# A minibinder against a Heyndrickxia TIM barrel protein

The target is a xylose isomerase-like TIM barrel domain-containing protein from Heyndrickxia. Its site consists of a loop near the N-terminus and the neighbouring helices and loops.

Target sequence: MAHLFVTMNAFQDTAIFSYPVLFAAIREAGCDGVEIRRELLEDPASLLPAVKGMLDEAGLIPYYSCPVSLFGEDHQVIDVTPYGQEAVELGAKLIKFSLGNYRKGLSDMDALAEAAARFSGAGILLAIENDQTALGGKAERLAPFFAACRSKAIPVRFTCDIGNWAYTGEDAEEAAAALKNEVVYIHVKEVVETPSGYETIPIGRNGRQKWKRLLRLLPKDVAIALEFPITNDLKDYIELLKEEVFANESV

Starting 65-residue binder: MASLEEVRERIDRYLEALEELIEELGGDPDRRVVVFIPRRGARWMNREDLEELLEQYRRERRRAA

Backbone model:
């Protein structure tokens, strides 16, 4: 059964709110989990233990997003220790990074394997998301990285953001097909072309249906998160997502 | 650019939310809650912190009147 999530940045422009109240509303809307965004925490060290308690009270599964490149400018895995400590304090079941400056032949894959083993030993899935940059959002960089991980049995998997492909000029269906076997988590949104570039918009019942086509190319049993601006209609979006994801569960 | 009416409506929503939080928190100066503030993120706030932010938005509301 796929778990349904929402990302906390969906609410960042909505209003002032307390986290216990918002988490209760997220659960009432039919979500199973929430993606906590490191960049939206003033001080992770002081906040994450309390956020864990609030999520436990609401019955929500925590995922943790760090908008940090896993491979630094020296092409080596960064020190993941502070992010790992934070993920443990949150009780996170998944931690997510951007790829960054991975280079075949330069990046130390044994160092990556050691870092990844610490996450898996703590029961935390380590995932890379395609971001909106050329460095981290192109299948031609992501696919060789995951191939190297598979050849060395390194437990790093993929978060597929179905909308970010548009921002990097990828053919989203081709990119999804190339990476689908690595996917453990999906971010869902719609993206439209504007005169000035691209814009992320909510999924809809009518009009553009690209989000449905892309989901149908991806694994059915992984976590799926809404990642677009949401004001007062989260329950409607979750019901729409359920209709697509669970349409054939009785077959 | 946001219209002046859009700015006023946004500030009014913030004021209402802050007043409700202060009321819910009560009189104990040491009680605090994790609050999300647009453009600032999530943080611990006690009654004094919420009252300072409320007054900040009240001043901003007067300037937008």
């Amino acid at each position: 059964m796929a778990h349904l999530f929402v990302t906390m940045n969906a609410f960042q422009d909505t209003a002032i709110f307390s986290y216990p109240v918002l988490f209760a509303a997220i659960r009432e809307a039919g979500c199973d989990g929430v993606e906590i965004r490191r960049e939206l925490l003033e001080d992770p060290a002081s906040l994450l233990p309390a956020v864990k308690g609030m999520l436990d009270e609401a019955g929500l599964i925590p995922y943790y997003s760090c908008p940090v490149s896993l491979f630094g400018e020296d092409h080596q895995v960064i020190d993941v220790t502070p992010y790992g400590q934070e993920a443990v304090e949150l009780g996170a079941k998944l931690i997510k990074f951007s790829l960054g400056n991975y280079r075949k032949g330069l990046s130390d894959m044994d160092a990556l394997a050691e870092a990844a083993a610490r996450f898996s030993g703590a029961g935390i899935l380590l995932a890379i998301e395609n971001d909106q940059t050329a460095l981290g959002g192109k299948a031609e960089r992501l696919a060789p990285f995951f191939a190297a991980c598979r050849s060395k049995a390194i437990p790093v998997r993929f978060t597929c953001d179905i909308g970010n492909w548009a921002y990097t000029g990828e053919d989203a269906e081709e990119a999804a097909a190339a990476l689908k076997n690595e996917v453990v988590y999906i971010h869902v949104k719609e993206v439209v072309e504007t005169p000035s570039g691209y814009e992320t918009i909510p999924i809809g019942r009518n009009g553009r249906q690209k989000w449905k086509r892309l989901l149908r190319l991806l694994p059915k049993d992984v976590a799926i998160a809404l990642e677009f601006p949401i004001t007062n209609d989260l329950k409607d979006y979750i019901e729409l997502l359920k209709e697509e994801v669970f349409a054939n569960e009785s077959v | 650019m946001a219209s002046l009416e859009e700015v006023r409506e946004r500030i009014d929503r913030y004021l209402e939310a802050l007043e409700e939080l202060i009321e819910e928190l009560g009189g104990d100066p040491d009680r605090r809650v994790v609050v999300f503030i647009p453009r600032r993120g999530a943080r611990w706030m006690n009654r004094e912190d919420l009252e300072e932010l409320l007054e900040q938005y009240r001043r901003e509301r007067r300037r937008a009147a």

All structures and outcomes here are computed, and none comes from an experiment. Each variant is made from, and compared with, the best design so far, called the parent. Changes always refer to binder residues.

## The two strands

V34I enlarges a first-strand valine that pairs with the backbone of target Y19 and rests against target Y19, L47 and M54. With this change, the predicted complex stays about as stable as before, and the parent is kept. Isoleucine makes the same contacts, so its extra methyl group seems to add little.

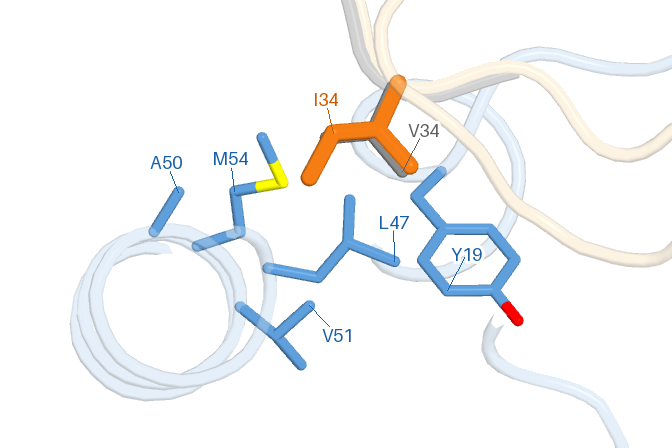
V34I beside target Y19, L47 and M54, with the old side chain gray, the new one orange and target residues blue. The close-ups each come from a single predicted structure, whose polar contacts are dashed; a bond that most other predictions lack is treated as absent in the text.

A42R replaces a second-strand alanine that touches target Y19 and forms backbone hydrogen bonds with target L40 and E42. The variant's predicted engagement with the target fades sharply, and it is dropped. The binder can no longer be placed reliably. A long, charged side chain probably fits poorly where the backbones meet in hydrophobic surroundings.

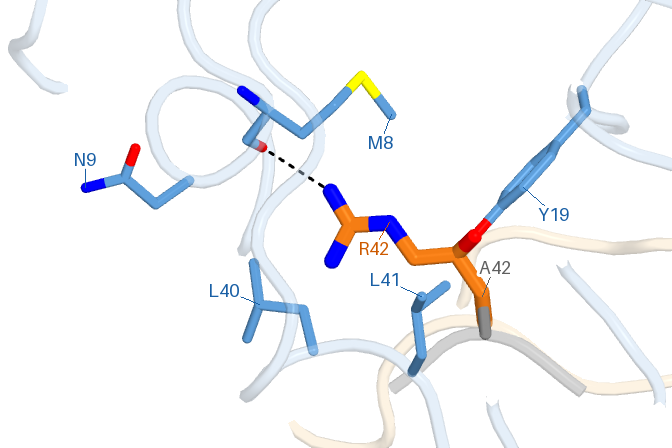
A42R with target M8, Y19, L40 and L41.

Consider R43W, which replaces an arginine that lies against target E42 and forms a salt bridge with it. Predicted binding hardly moves, so R43 stays. Tryptophan still leans on target E42 without the charge pairing, suggesting that the bridge is dispensable or that the ring makes up for it.

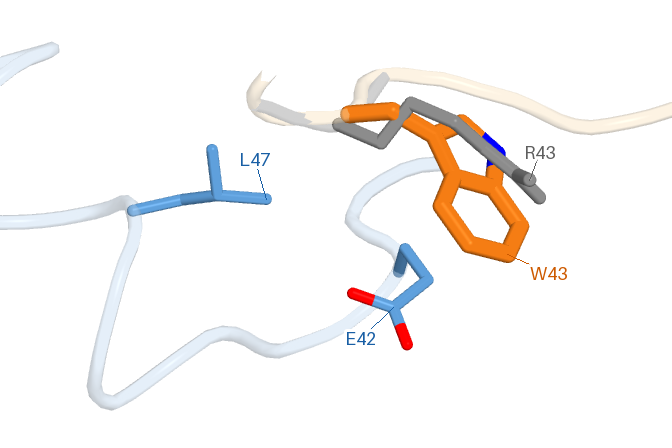
R43W with target E42 and L47.

F36W enlarges a first-strand residue that contacts target Q12, Y19 and L40 and pairs with the backbone of target F17. The predicted call is enhanced binding, and this variant becomes the parent. Tryptophan gives up target Q12 but keeps the rest, reaches target M8, F11 and L22, and hydrogen-bonds to the F11 backbone. In the binder's loop, P38 gains target T14 and R39 makes a backbone hydrogen bond to target Q12. Fuller occupation of a hydrophobic pocket, together with the added bonds, probably explains the gain.

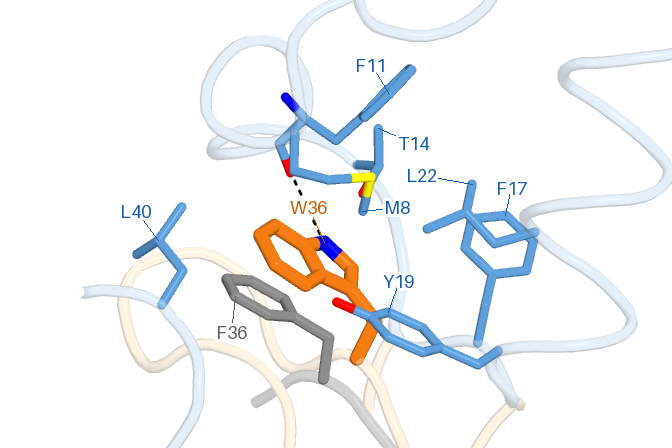
F36W among target M8, F11, F17, Y19, L22 and L40.

V34I returns on the W36 parent, where valine still meets target Y19, L47 and M54. In this model, the change appears to leave the binder no better or worse at binding, and it is not kept. The contacts are again the same, so the nearby tryptophan seems to create no new use for isoleucine.

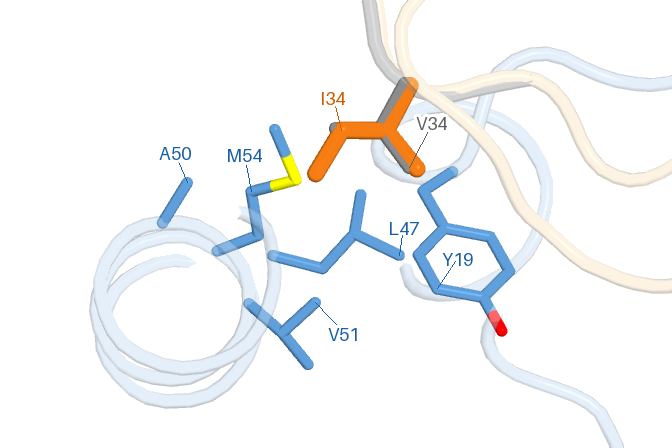
V34I with target Y19, L47, A50, V51 and M54.

## The first helix and the loop

Y14F+L21R+R43E alters two first-helix residues and one on the second strand. In the parent, Y14 covers target A15 and I16, L21 grazes target I16 and S18, and R43 pairs with target E42. Introducing these changes greatly decreases predicted affinity, and none is kept. F14 holds only target A15, R21 lies against target S18, and E43 puts a negative charge beside target E42. Binder R39 also loses its bond to target Q12. Charge repulsion and poorer coverage of target I16 are both plausible causes, but this variant cannot separate them.

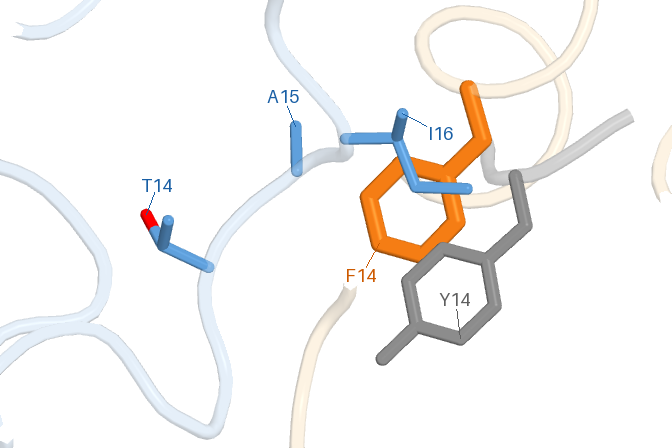
Y14F with target T14, A15 and I16.

L18F puts a ring in place of a first-helix leucine that sits against target I16. Owing to this change, the modelled complex weakens greatly, and L18 stays. F18 still touches target I16, as binder I37 and L53 now do, but binder A17 loses that contact and binder W44 no longer rests on target S46. The bulkier ring may shift how the binder seats around the target loop.

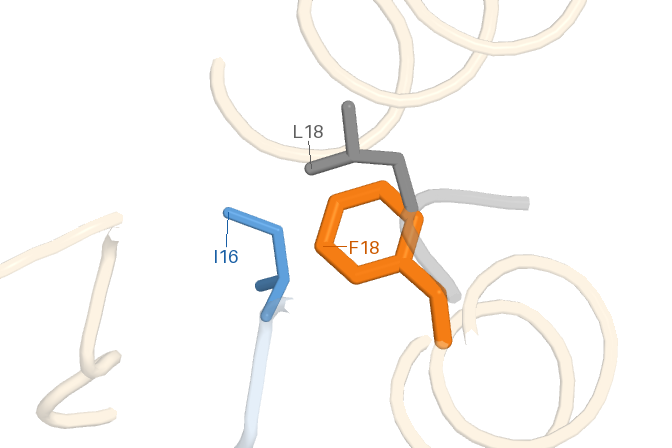
L18F with target I16.

Y14M+L18Y+P38F changes three residues around target I16. Binder Y14 also touches target A15, while P38 additionally meets target Q12, T14 and A15. This variant's engagement is expected to fall steeply, and the parent stands. No dependable bound arrangement emerges, so new contacts cannot be assigned. Crowding by the new rings, or loss of the proline's stiffness, could contribute.

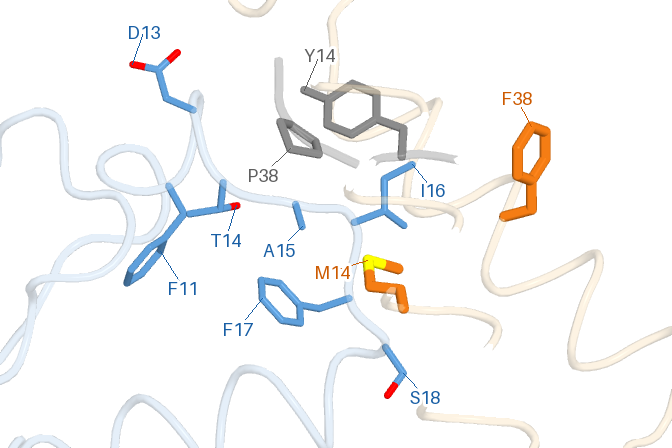
P38F and Y14M laid onto the parent's pose, near target D13, T14, A15 and I16.

## The strands and their flanking contacts

Consider W44F, at a second-strand tryptophan that lies across target S46, L47 and A50 and hydrogen-bonds to the S46 backbone. It worsens predicted binding and is set aside. Phenylalanine keeps only target L47 and A50. Elsewhere, binder W36 loses target M8 and L22, and R39 loses its bond to target Q12, although some contacts appear, including binder V33 with target P20. The indole's breadth and its NH donor probably help hold the strands in position.

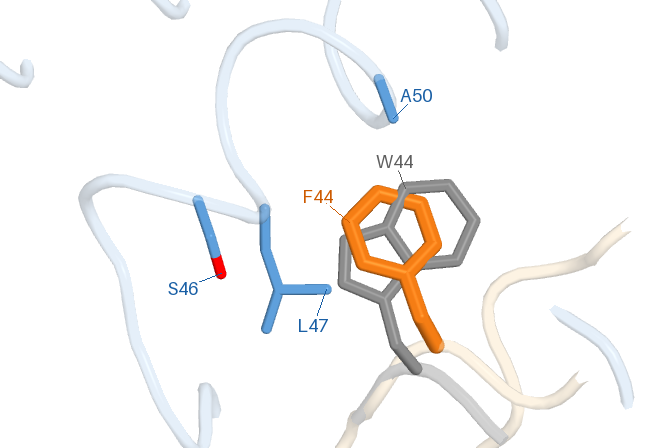
W44F with target S46, L47 and A50.

W36T+A42F+R43L replaces the tryptophan in the pocket by target F11, the alanine against target Y19 and the arginine paired with target E42. The prediction is greatly reduced binding, so the parent is retained. The model finds no trustworthy placement for this binder. Threonine may underfill the pocket while phenylalanine crowds the backbone pairing, though no single change can be blamed.

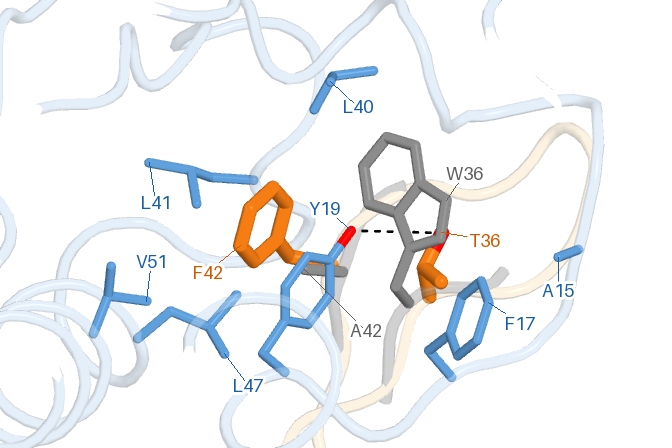
W36T and A42F with target F17, Y19, L40, L41 and L47.

I37Y changes a first-strand isoleucine that only brushes target I16. In this model, it appears to leave the binder far worse at binding, and it is discarded. Tyrosine makes fuller contact with target I16, but binder A17 loses that residue and R39 loses its bond to target Q12. As with L18F, added bulk may disturb the fit around the target loop.

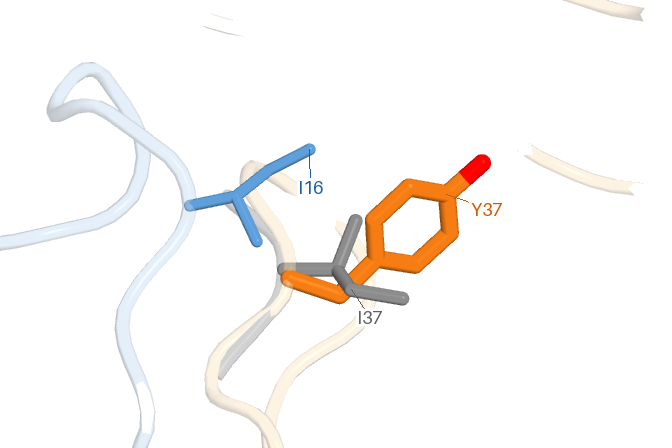
I37Y with target I16.

L21I+W36L+A42V alters the helix and both strands. Binder L21 skims target I16 and S18, W36 sits among target M8, F11, Y19, L22 and L40, and the A42 side chain touches target Y19. Introducing the set increases predicted affinity, and it becomes the parent.

I21 now rests on target S18. L36 contacts target F11, Q12, F17 and Y19, while V42 reaches target Y19, L40, L41 and L47, and both keep their backbone pairing. Binder V33 gains target P20, P38 and R39 switch to target D13 from T14 and Q12 respectively, and W44 packs less against target S46. Valine may fill space that the smaller residue 36 leaves near target L40, but the gain belongs to the three changes together.

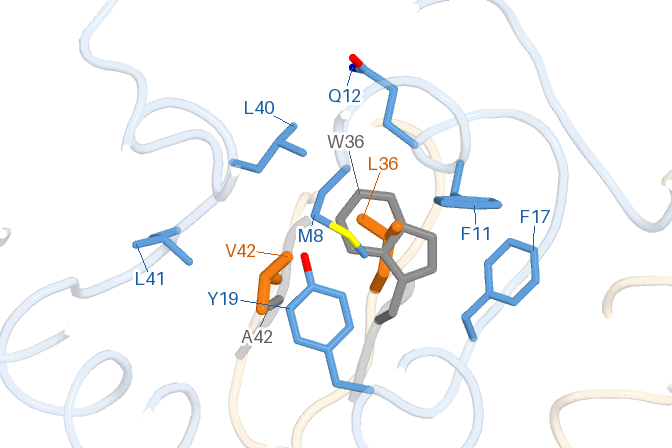
W36L and A42V among target F11, Q12, F17, Y19, L40 and L41.

V34I is now made beside L36 and V42, with the old valine still against target Y19, L47 and M54. The modelled complex holds about as well as before, and V34 stays. Isoleucine keeps the same partners, while binder V42 loses touch with target L47. Either branched side chain seems to serve at position 34.

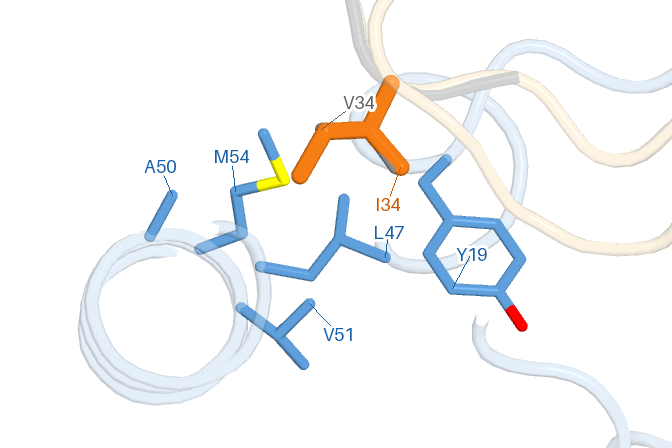
V34I near target Y19, L47 and M54.

## Around the target loop

Y14K+R39K+V42F replaces the tyrosine over target A15 and I16, the arginine bonded to target D13, and the valine among target Y19, L40, L41 and L47. The variant's computed engagement drops heavily, and it is not carried forward. K14 scarcely reaches target A15, while K39 gains a salt bridge to target D13 and a backbone bond to target Q12. F42 keeps its backbone pairing, but its ring meets only target M8 and L41, and binder L36 also loses target Y19. Lost hydrophobic packing probably outweighs the new charge pair.

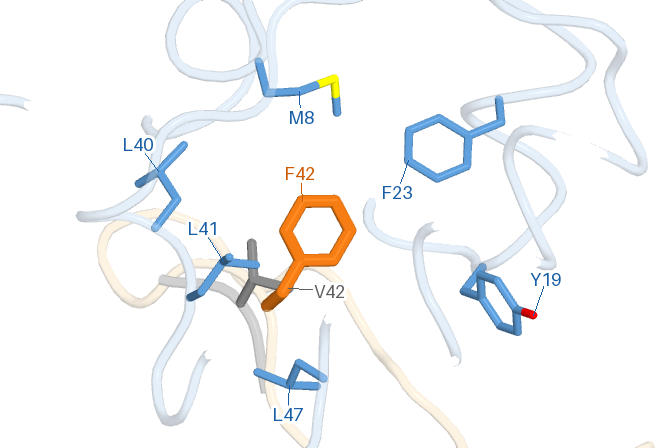
V42F with target M8, Y19, L40, L41 and L47.

Consider L18F on this parent, where leucine again lies against target I16. It worsens predicted binding, and L18 is kept. The ring still touches target I16 and binder E24 gains a hydrogen bond to target S18, but Y57 on the binder's second helix loses target I16. In both backgrounds, phenylalanine seems to displace a neighbour from that residue.

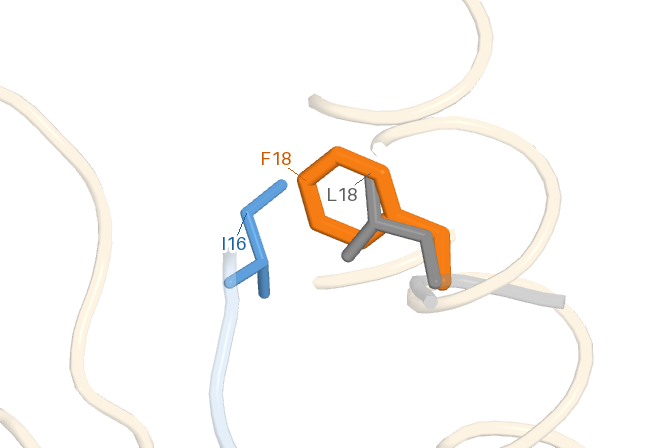
L18F beside target I16.

## The whole interface

The best design is L21I+F36L+A42V relative to the start, reached by way of F36W. It is predicted to bind far better than the starting design, and its interface is modelled with confidence.

Final sequence: MASLEEVRERIDRYLEALEEIIEELGGDPDRRVVVLIPRRGVRWMNREDLEELLEQYRRERRRAA

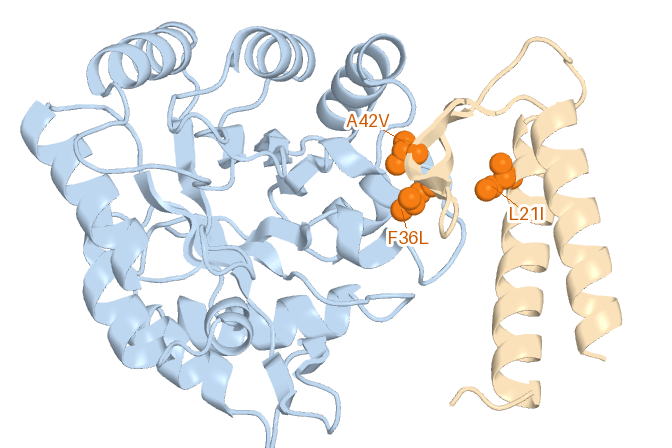
The final complex, with the target pale blue, the binder pale orange and side chains that differ from the start as orange spheres.

The predictions favor two binder strands anchored by backbone hydrogen bonds, from positions 34 and 36 to target Y19 and F17, and from position 42 to target L40 and E42. These positions carry hydrophobic side chains around target Y19. Valine or isoleucine serves at 34. Tryptophan beats phenylalanine at 36 when 42 is alanine, and L36 with V42 and I21 does better still. Position 44 prefers tryptophan, which can bond to the backbone of target S46, over phenylalanine. Position 43 accepts arginine or tryptophan.

Around target A15 and I16, the predictions favor keeping the close-fitting group of binder Y14, A17, L18, I37, P38 and Y57. They argue against phenylalanine at 18, tyrosine at 37 and arginine at 42. Phenylalanine at 42, threonine at 36, glutamate at 43 and replacements of Y14 or P38 also look risky, although that evidence comes only from combined changes.